# Mutating a nanobody against a Sphingobacterium cupin protein

The target is a quercetin dioxygenase-like cupin family protein from Sphingobacterium.

Target sequence: MKFSKIKSTLILLLMLLSFSCKAQKNIIQREDLQHIILDQHLHQVEMQKITLKKAQKAPAHFHPCPVIGFVVEGEITFEIAGQKPKLLQSGDSFYEPKNVKILMFNNNSQIREAKFIAIYLKEDNEKSIQILDFVK

Starting nanobody, numbered sequentially along the chain: QVQLQESGGGLVQSGGSLRLSCAASRNSSYFQLGGWYRQAPGNQRELVASIVPDDNIKYVDSVKGRFTISRDIAENTVYLQMNSLNPEDTAVYYCKGREIRGFEVVDYWGKGTQVTVSS

Structure prediction before any mutation:
Amino acid sequence: MKFSKIKSTLILLLMLLSFSCKAQKNIIQREDLQHIILDQHLHQVEMQKITLKKAQKAPAHFHPCPVIGFVVEGEITFEIAGQKPKLLQSGDSFYEPKNVKILMFNNNSQIREAKFIAIYLKEDNEKSIQILDFVK
Amino acid sequence: QVQLQESGGGLVQSGGSLRLSCAASRNSSYFQLGGWYRQAPGNQRELVASIVPDDNIKYVDSVKGRFTISRDIAENTVYLQMNSLNPEDTAVYYCKGREIRGFEVVDYWGKGTQVTVSS
């Protein structure tokens, strides 16, 4: 009697473990990257895949429109003026607010390219990028 | 390729005025147009005025109050109004544009327009 109940309990437990494994394989996994509230009209959305060569550094700049994106491959050092630098790795997202100075957007690797997606959220026909040191 | 075309140079007497124009052959969201430079014989090219980025108009001290930079975004054109000219303003005047290609910077220069101020 006790032996039979133990066998039935073990069989049920094994079935539950098997079902849990299959359910885990079928679950859609979601990870939040950006949640940004913008109070603007959208007229244009522009999306680019951009490659930074080995050791390539972006000039200091700002965007006359909000920009969101994510790193496809490699690593990027990202600094908004007044904030601490961040290291972005493959799969990491970023947000560049409208008219905020971007001090660094650099690939510091001496051996690998970095690639990222940039999505420009425009109200009108504004420029996508402005360089801070035009006169140099 | 972007081409820059200056116009409005010439010979003028001291105290006179000239208006320089520079038109770019195309416009894009990645192109900035808005610098004037000059080069006198035997000198290096120097900044005269810039209007880019838009909230950052700059002049070299020697032209402040006399020169005014402006632009027409719709016509992709930048202007330099030059008043109260003196012989020291004699130079070739160049306009400058800058394009960003995947964060690579490419500068474009016009061929220049001669400004000659006689005493």

Every structure here is computed, and every outcome comes from comparing predicted interfaces rather than from measurement.

## Tyr30 to Ser, Gln32 to Ser, Lys96 to Arg, Arg98 to Ile

In the starting nanobody, the first reference, Tyr30 hydrogen-bonds to target Glu46 and Gln48, and Gln32 to target Gln130 and the Ile131 backbone. Lys96 and Arg98 lie against target Phe134 and bond to the backbone there. What is the predicted outcome of replacing all four?

Binding is impaired. The mutant has no reliable modelled position, so its contacts are unknown. The short serines probably cannot reach the old partners.

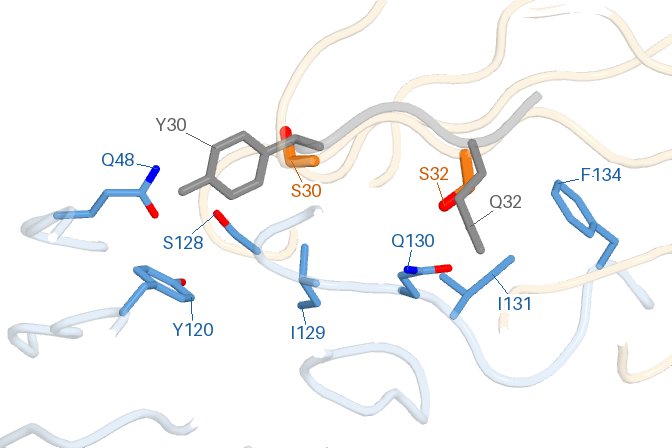
Gln32 to Ser and Tyr30 to Ser, with old side chains gray, new ones orange, and target residues including Gln48, Gln130 and Ile131 blue. Here and below, any dashes link polar atoms that lie close in one sampled model; some don't hold up in repeat predictions, and the text doesn't count them.

## Ser29 to His, Gly102 to Tyr

Binder Ser29 hydrogen-bonds to target Lys122 and pairs backbones with target Ser128, while Gly102 only grazes the target around Leu52. Is this mutant predicted to bind more strongly than the reference?

No, more weakly. Its placement is uncertain, perhaps because rings crowd sites that held very small residues.

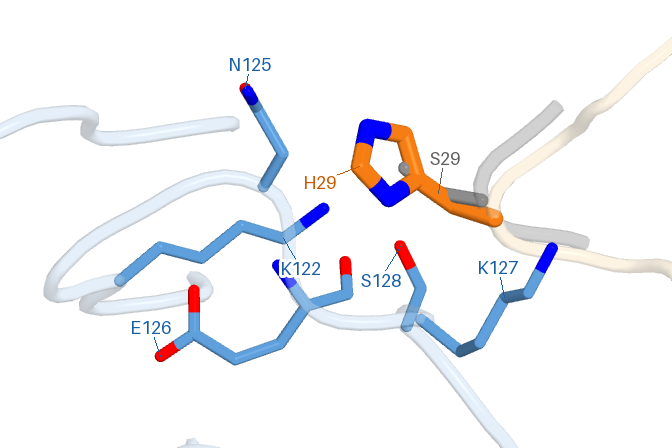
Ser29 to His beside target Lys122, Lys127 and Ser128.

## Tyr30 to Glu, Asp107 to Ser

Besides its hydrogen bonds, Tyr30 rests on target Ser128 and Ile129. Asp107 has no lasting contact. How does this mutant stack up against the reference?

It falls behind in predicted binding, with no dependable docking. Glutamate gives up the ring's packing and may be repelled by target Glu46.

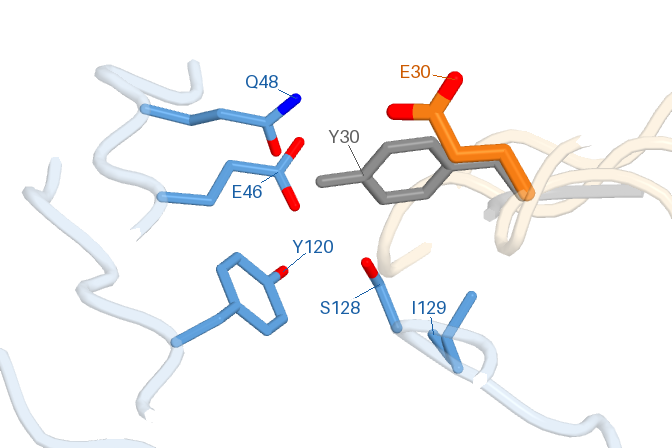
Tyr30 to Glu, overlaid on the reference pose, near target Glu46, Gln48 and Ile129.

## Ser29 to Thr, Pro53 to Leu, Arg98 to Lys, Asp107 to Tyr

Ser29 sits against target Lys127 and Ser128, Pro53 against target Phe62, and Arg98 against target Phe134. Asp107 lacks a steady partner. What do these mutations do to binding?

They are predicted to impair it. No trustworthy complex emerges, so contacts cannot show which mutation is responsible.

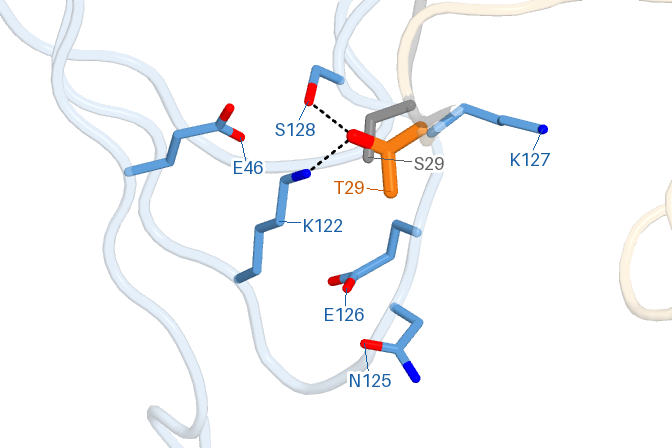
Ser29 to Thr among target Lys122, Lys127 and Ser128.

## Arg98 to Leu, Phe103 to Tyr

In CDR3, Arg98 touches target Phe134 and bonds to the target's Asp133 backbone. Phe103 occupies a largely hydrophobic pocket of target Leu52, Ala58, Pro59, His61, Phe105, Phe116 and Ile129. Is this mutant a stronger predicted binder?

Yes, and it becomes the reference. Leu98 still touches target Phe134, and Tyr103 keeps the same pocket. Binder Lys58 gains a salt bridge to target Asp133, while hydrogen bonds from Gln32 to target Gln130 and from Tyr37 to the target's Val135 backbone disappear. Leucine may suit an aromatic neighbour because it has no charge to bury, but neither mutation is tested alone.

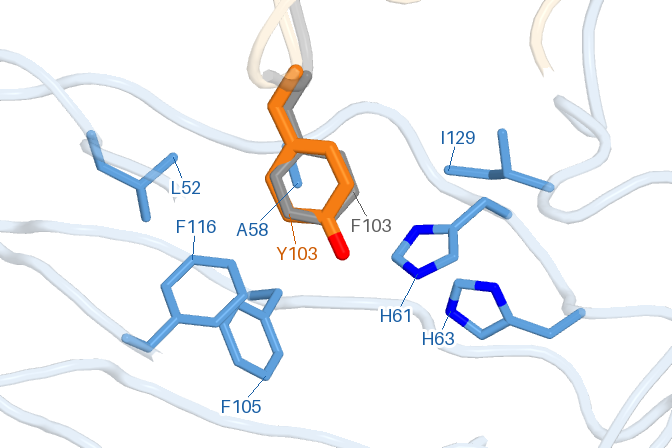
Phe103 to Tyr amid target Leu52, His61, Phe105 and Phe116.

## Gln32 to Leu, Gly97 to Tyr, Ile100 to Tyr, Tyr103 to Phe

Gln32 bonds to the target's Ile131 backbone, Gly97 skims target Phe134, Ile100 meets target Ile129 and Ile131, and Tyr103 fills the pocket. Where does this mutant stand against the reference?

It is far behind in predicted binding and cannot be placed reliably. Phe103 fits the starting design, so suspicion falls more on the bulky new tyrosines or the loss of glutamine's amide.

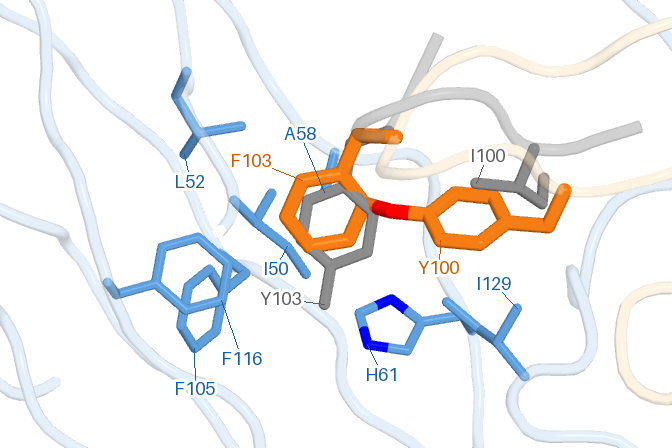
Tyr103 to Phe and Ile100 to Tyr, with target Leu52, Phe116 and Ile129.

## Gln32 to Leu, Val52 to Ala

Both binder residues touch target Phe134, and Gln32 also holds target Ile131 through packing and a backbone bond. What is the predicted effect on binding?

It is impaired. Leu32 still touches target Ile131, but its side chain cannot hydrogen-bond, and Ala52 hardly reaches target Phe134. Nearby CDR1 residues lose bonds to target Lys122 and Lys127. Despite new contacts from Tyr30 and Tyr103, the hold on this stretch seems to loosen.

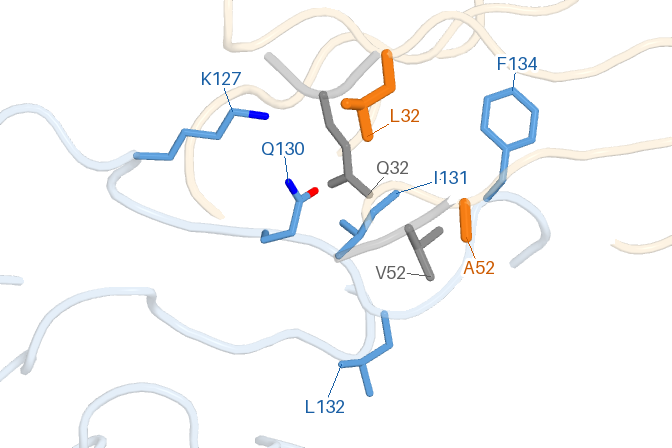
Gln32 to Leu and Val52 to Ala near target Ile131, Leu132 and Phe134.

## Ser29 to Ala, Phe31 to Trp, Val105 to Ile, Val106 to Thr

Ser29 bonds to target Lys122 and Ser128, and the Phe31 backbone to target Lys127. Val105 touches target Ile131, while Val106 has no regular contact. Does this mutant bind more strongly in the prediction?

Yes, and all four mutations carry forward. Ala29 loses the bond to target Lys122 but keeps the backbone pairing with target Ser128, suggesting that the hydroxyl is dispensable. The Trp31 backbone bonds to target Gln130. Ile105 and Ile100 reach target Pro59, and Leu98 reaches target Ile131, so broader hydrophobic packing may explain the gain.

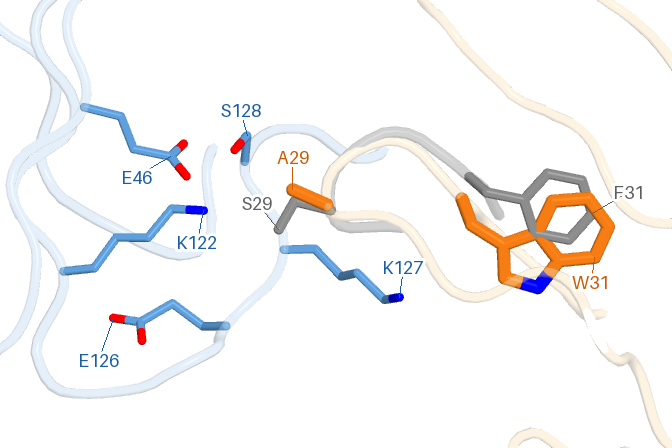
Ser29 to Ala and Phe31 to Trp beside target Lys122, Lys127 and Ser128.

## Pro53 to Asp, Ile100 to Leu

Pro53 now leans on target Phe62 and Gln130, and Ile100 on target Pro59, Ile129 and Ile131. How does this mutant compare with the reference?

It moves ahead in predicted binding and becomes the reference. Asp53 retains target Phe62, and Leu100 both target isoleucines. Val52 gains contact with target Phe62 and Lys96 bonds to the target's Phe134 backbone, although Trp31 loses its bond to target Gln130. Neither new residue adds a partner, so the benefit may come from neighbours settling differently.

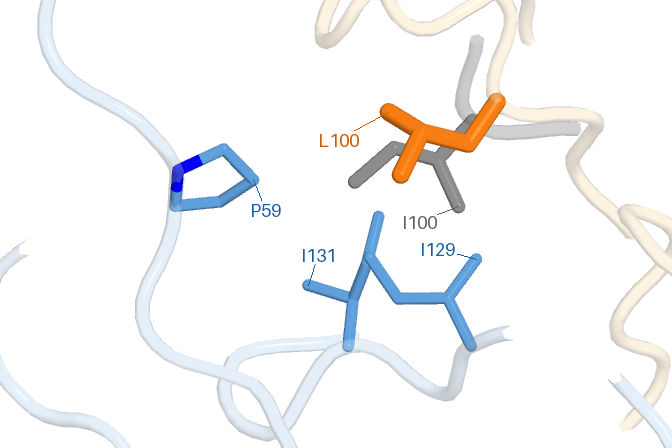
Ile100 to Leu with target Pro59, Ile129 and Ile131.

## Gln32 to His, Ser50 to Trp, Asn56 to Tyr, Leu100 to Tyr

Gln32 and Leu100 both contact target Ile131. Ser50 brushes target Phe134 and Val135, and Asn56 brushes target Lys101 and Leu132. What happens to predicted binding?

It is severely impaired, with no convincing bound arrangement. Four added aromatic side chains may be more than the interface can accommodate.

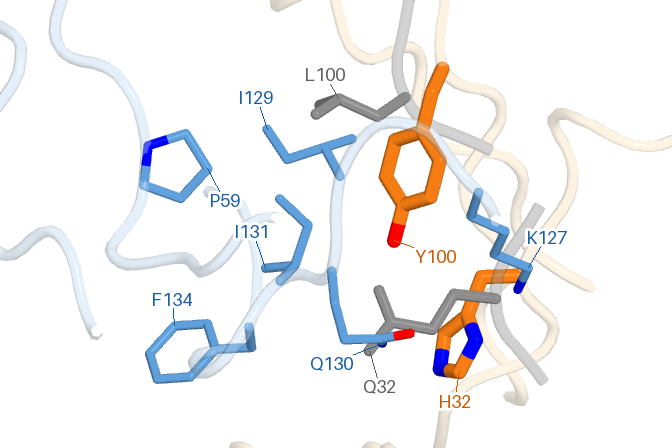
Leu100 to Tyr and Gln32 to His around target Ile129, Ile131 and Phe134.

## Gln32 to Ile, Asp53 to Trp

Gln32 nestles against target Gln130, Ile131 and Phe134, and Asp53 against target Phe62. Is this mutant expected to bind more strongly?

No, far more weakly, and its position is unresolved. Isoleucine cannot supply glutamine's bond to the target backbone, and tryptophan may be too large for its site.

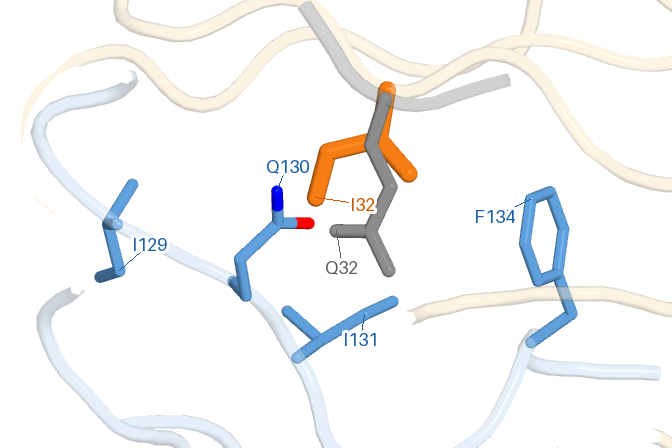
Gln32 to Ile beside target Gln130, Ile131 and Phe134.

## Ser28 to Ala, Gly35 to Glu, Ser50 to Arg, Leu98 to Ile

The Ser28 backbone bonds to target Lys127. Gly35 and Ser50 graze target Phe134, and Leu98 presses against it. How does this mutant measure up?

It lands far behind the reference in predicted binding. Glu35 and Ile98 touch target Phe134, and Arg50 forms a salt bridge with target Asp133. However, Lys96 loses target Phe134, Leu47 loses target Val135, and Ala28 scarcely meets target Lys127. The larger, charged residues may displace contacts worth more than those they add.

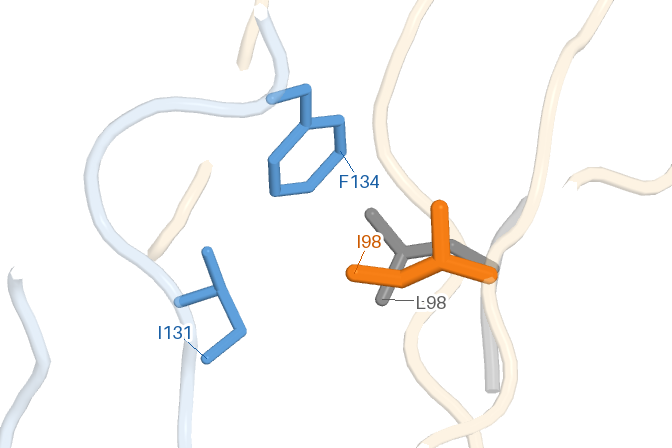
Leu98 to Ile with target Ile131 and Phe134.

## Asn27 to Tyr, Val52 to Met, Lys96 to Tyr, Asp107 to Gln

Asn27 bonds to target Lys127, Val52 touches target Phe62 and Leu132, and Lys96 holds target Phe134. Asp107 has no stable contact. What binding outcome is predicted?

Binding is greatly impaired, and the modelled complex is unreliable. Lost hydrogen bonds and added bulk are both plausible causes.

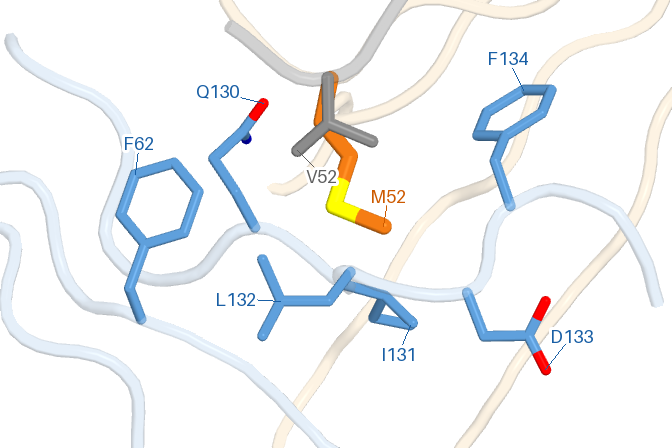
Val52 to Met, overlaid on the reference pose, near target Phe62, Leu132 and Phe134.

## Gly35 to Pro, Asp53 to Ala, Tyr103 to Phe, Asp107 to Leu

Gly35 lies at the edge of target Phe134, Asp53 touches target Phe62, Tyr103 sits in the pocket, and Asp107 remains without a steady partner. Is this mutant a stronger predicted binder?

No, it is much weaker, with no clear placement. Proline may distort the binder's backbone, so the loss cannot be pinned on removing the Tyr103 hydroxyl.

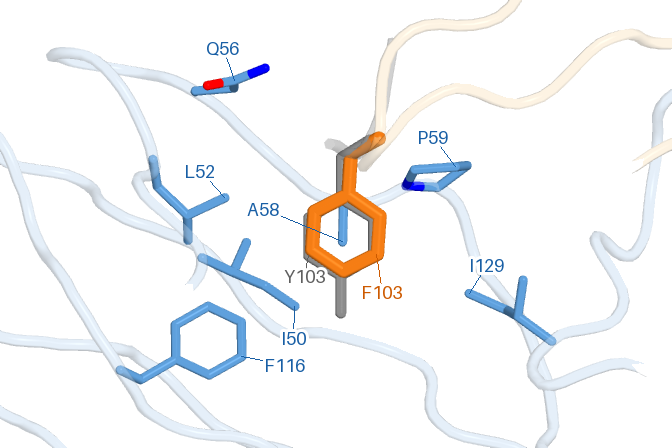
Tyr103 to Phe among target Leu52, Ala58, Pro59 and Phe116.

## Leu33 to Asp, Val52 to Asp, Lys58 to His, Leu98 to Phe

Val52 rests on target Phe62 and Leu132, and Leu98 on target Phe134. Leu33 and Lys58 make only glancing contact with target Phe134 and Asp133, respectively. How does this mutant fare against the reference?

It trails far behind in predicted binding, and its contacts cannot be read reliably. The new aspartates may be costly beside hydrophobic residues and the target's acidic Asp133.

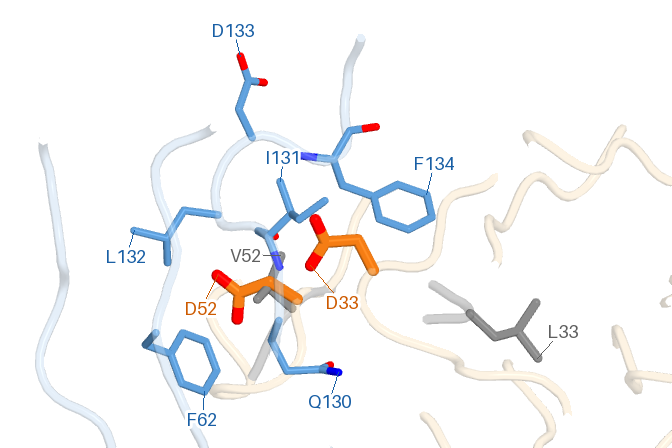
Val52 to Asp and Leu33 to Asp, overlaid on the reference pose, near target Phe62, Asp133 and Phe134.

## Leu100 to Val, Ile105 to Val

Leu100 contacts target Ile129 and Ile131, and Ile105 contacts target Pro59 and Ile131. What does shortening both do to predicted binding?

It impairs it sharply. Val100 keeps both partners, but Val105 loses target Pro59. In CDR1, Asn27, Ala29 and Tyr30 lose hydrogen bonds to target Lys127, Ser128 and Gln48. Smaller CDR3 side chains may shift the whole nanobody at CDR1's expense.

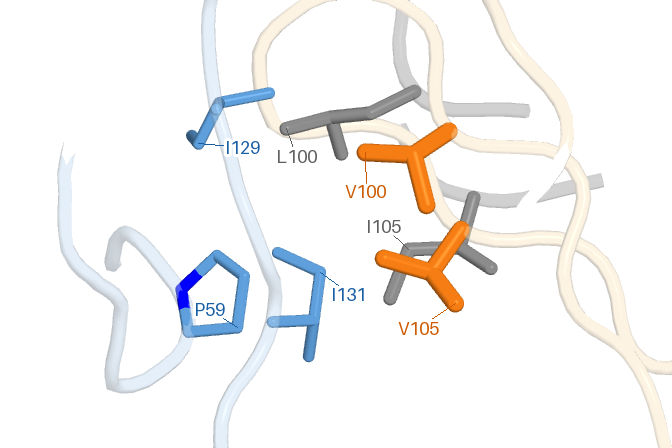
Leu100 to Val and Ile105 to Val with target Pro59, Ile129 and Ile131.

## The final design and what this target wants

The best design combines Ser29 to Ala, Phe31 to Trp, Pro53 to Asp, Arg98 to Leu, Ile100 to Leu, Phe103 to Tyr, Val105 to Ile and Val106 to Thr. Its predicted binding is far better than the starting nanobody's, and its interface is modelled with moderate confidence.

Final sequence: QVQLQESGGGLVQSGGSLRLSCAASRNSAYWQLGGWYRQAPGNQRELVASIVDDDNIKYVDSVKGRFTISRDIAENTVYLQMNSLNPEDTAVYYCKGLELRGYEITDYWGKGTQVTVSS

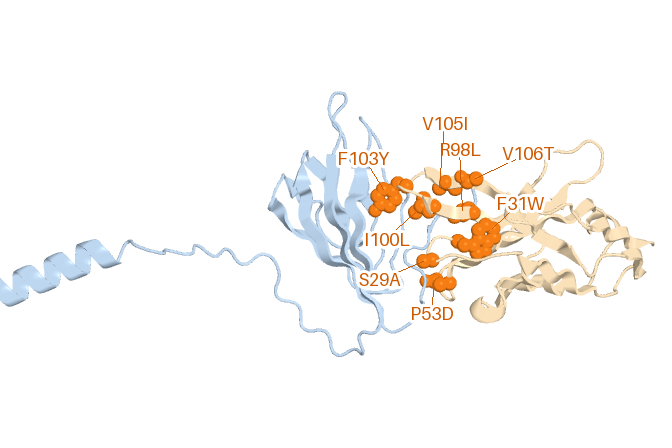
The final complex, with the target pale blue, the binder pale orange and side chains that differ from the start as orange spheres.

The predictions favor a binder that follows the target from Lys127 to Val135 and fills the neighbouring pocket. In CDR3, this means an aromatic ring at 103, tyrosine in the best design, against target Leu52, Ala58, Pro59, Phe116 and Ile129. Medium-sized aliphatic residues, Leu98, Leu100 and Ile105, together cover target Pro59, Ile129, Ile131 and Phe134. Binder Val52 and Leu47 extend that hydrophobic surface.

The favored polar contacts run from Gln32 and Lys96 to the target backbone, from Tyr30 to target Gln48, and from Asn27 and the CDR1 backbone to the target's Lys127–Ser128 segment.

The predictions argue against replacing binder Tyr30, Gln32, Val52 or Lys96, putting tyrosine at 100, enlarging Gly35 or Ser50, and shrinking 100 and 105 together. Every mutant carries several mutations, so these preferences for individual positions remain inferences.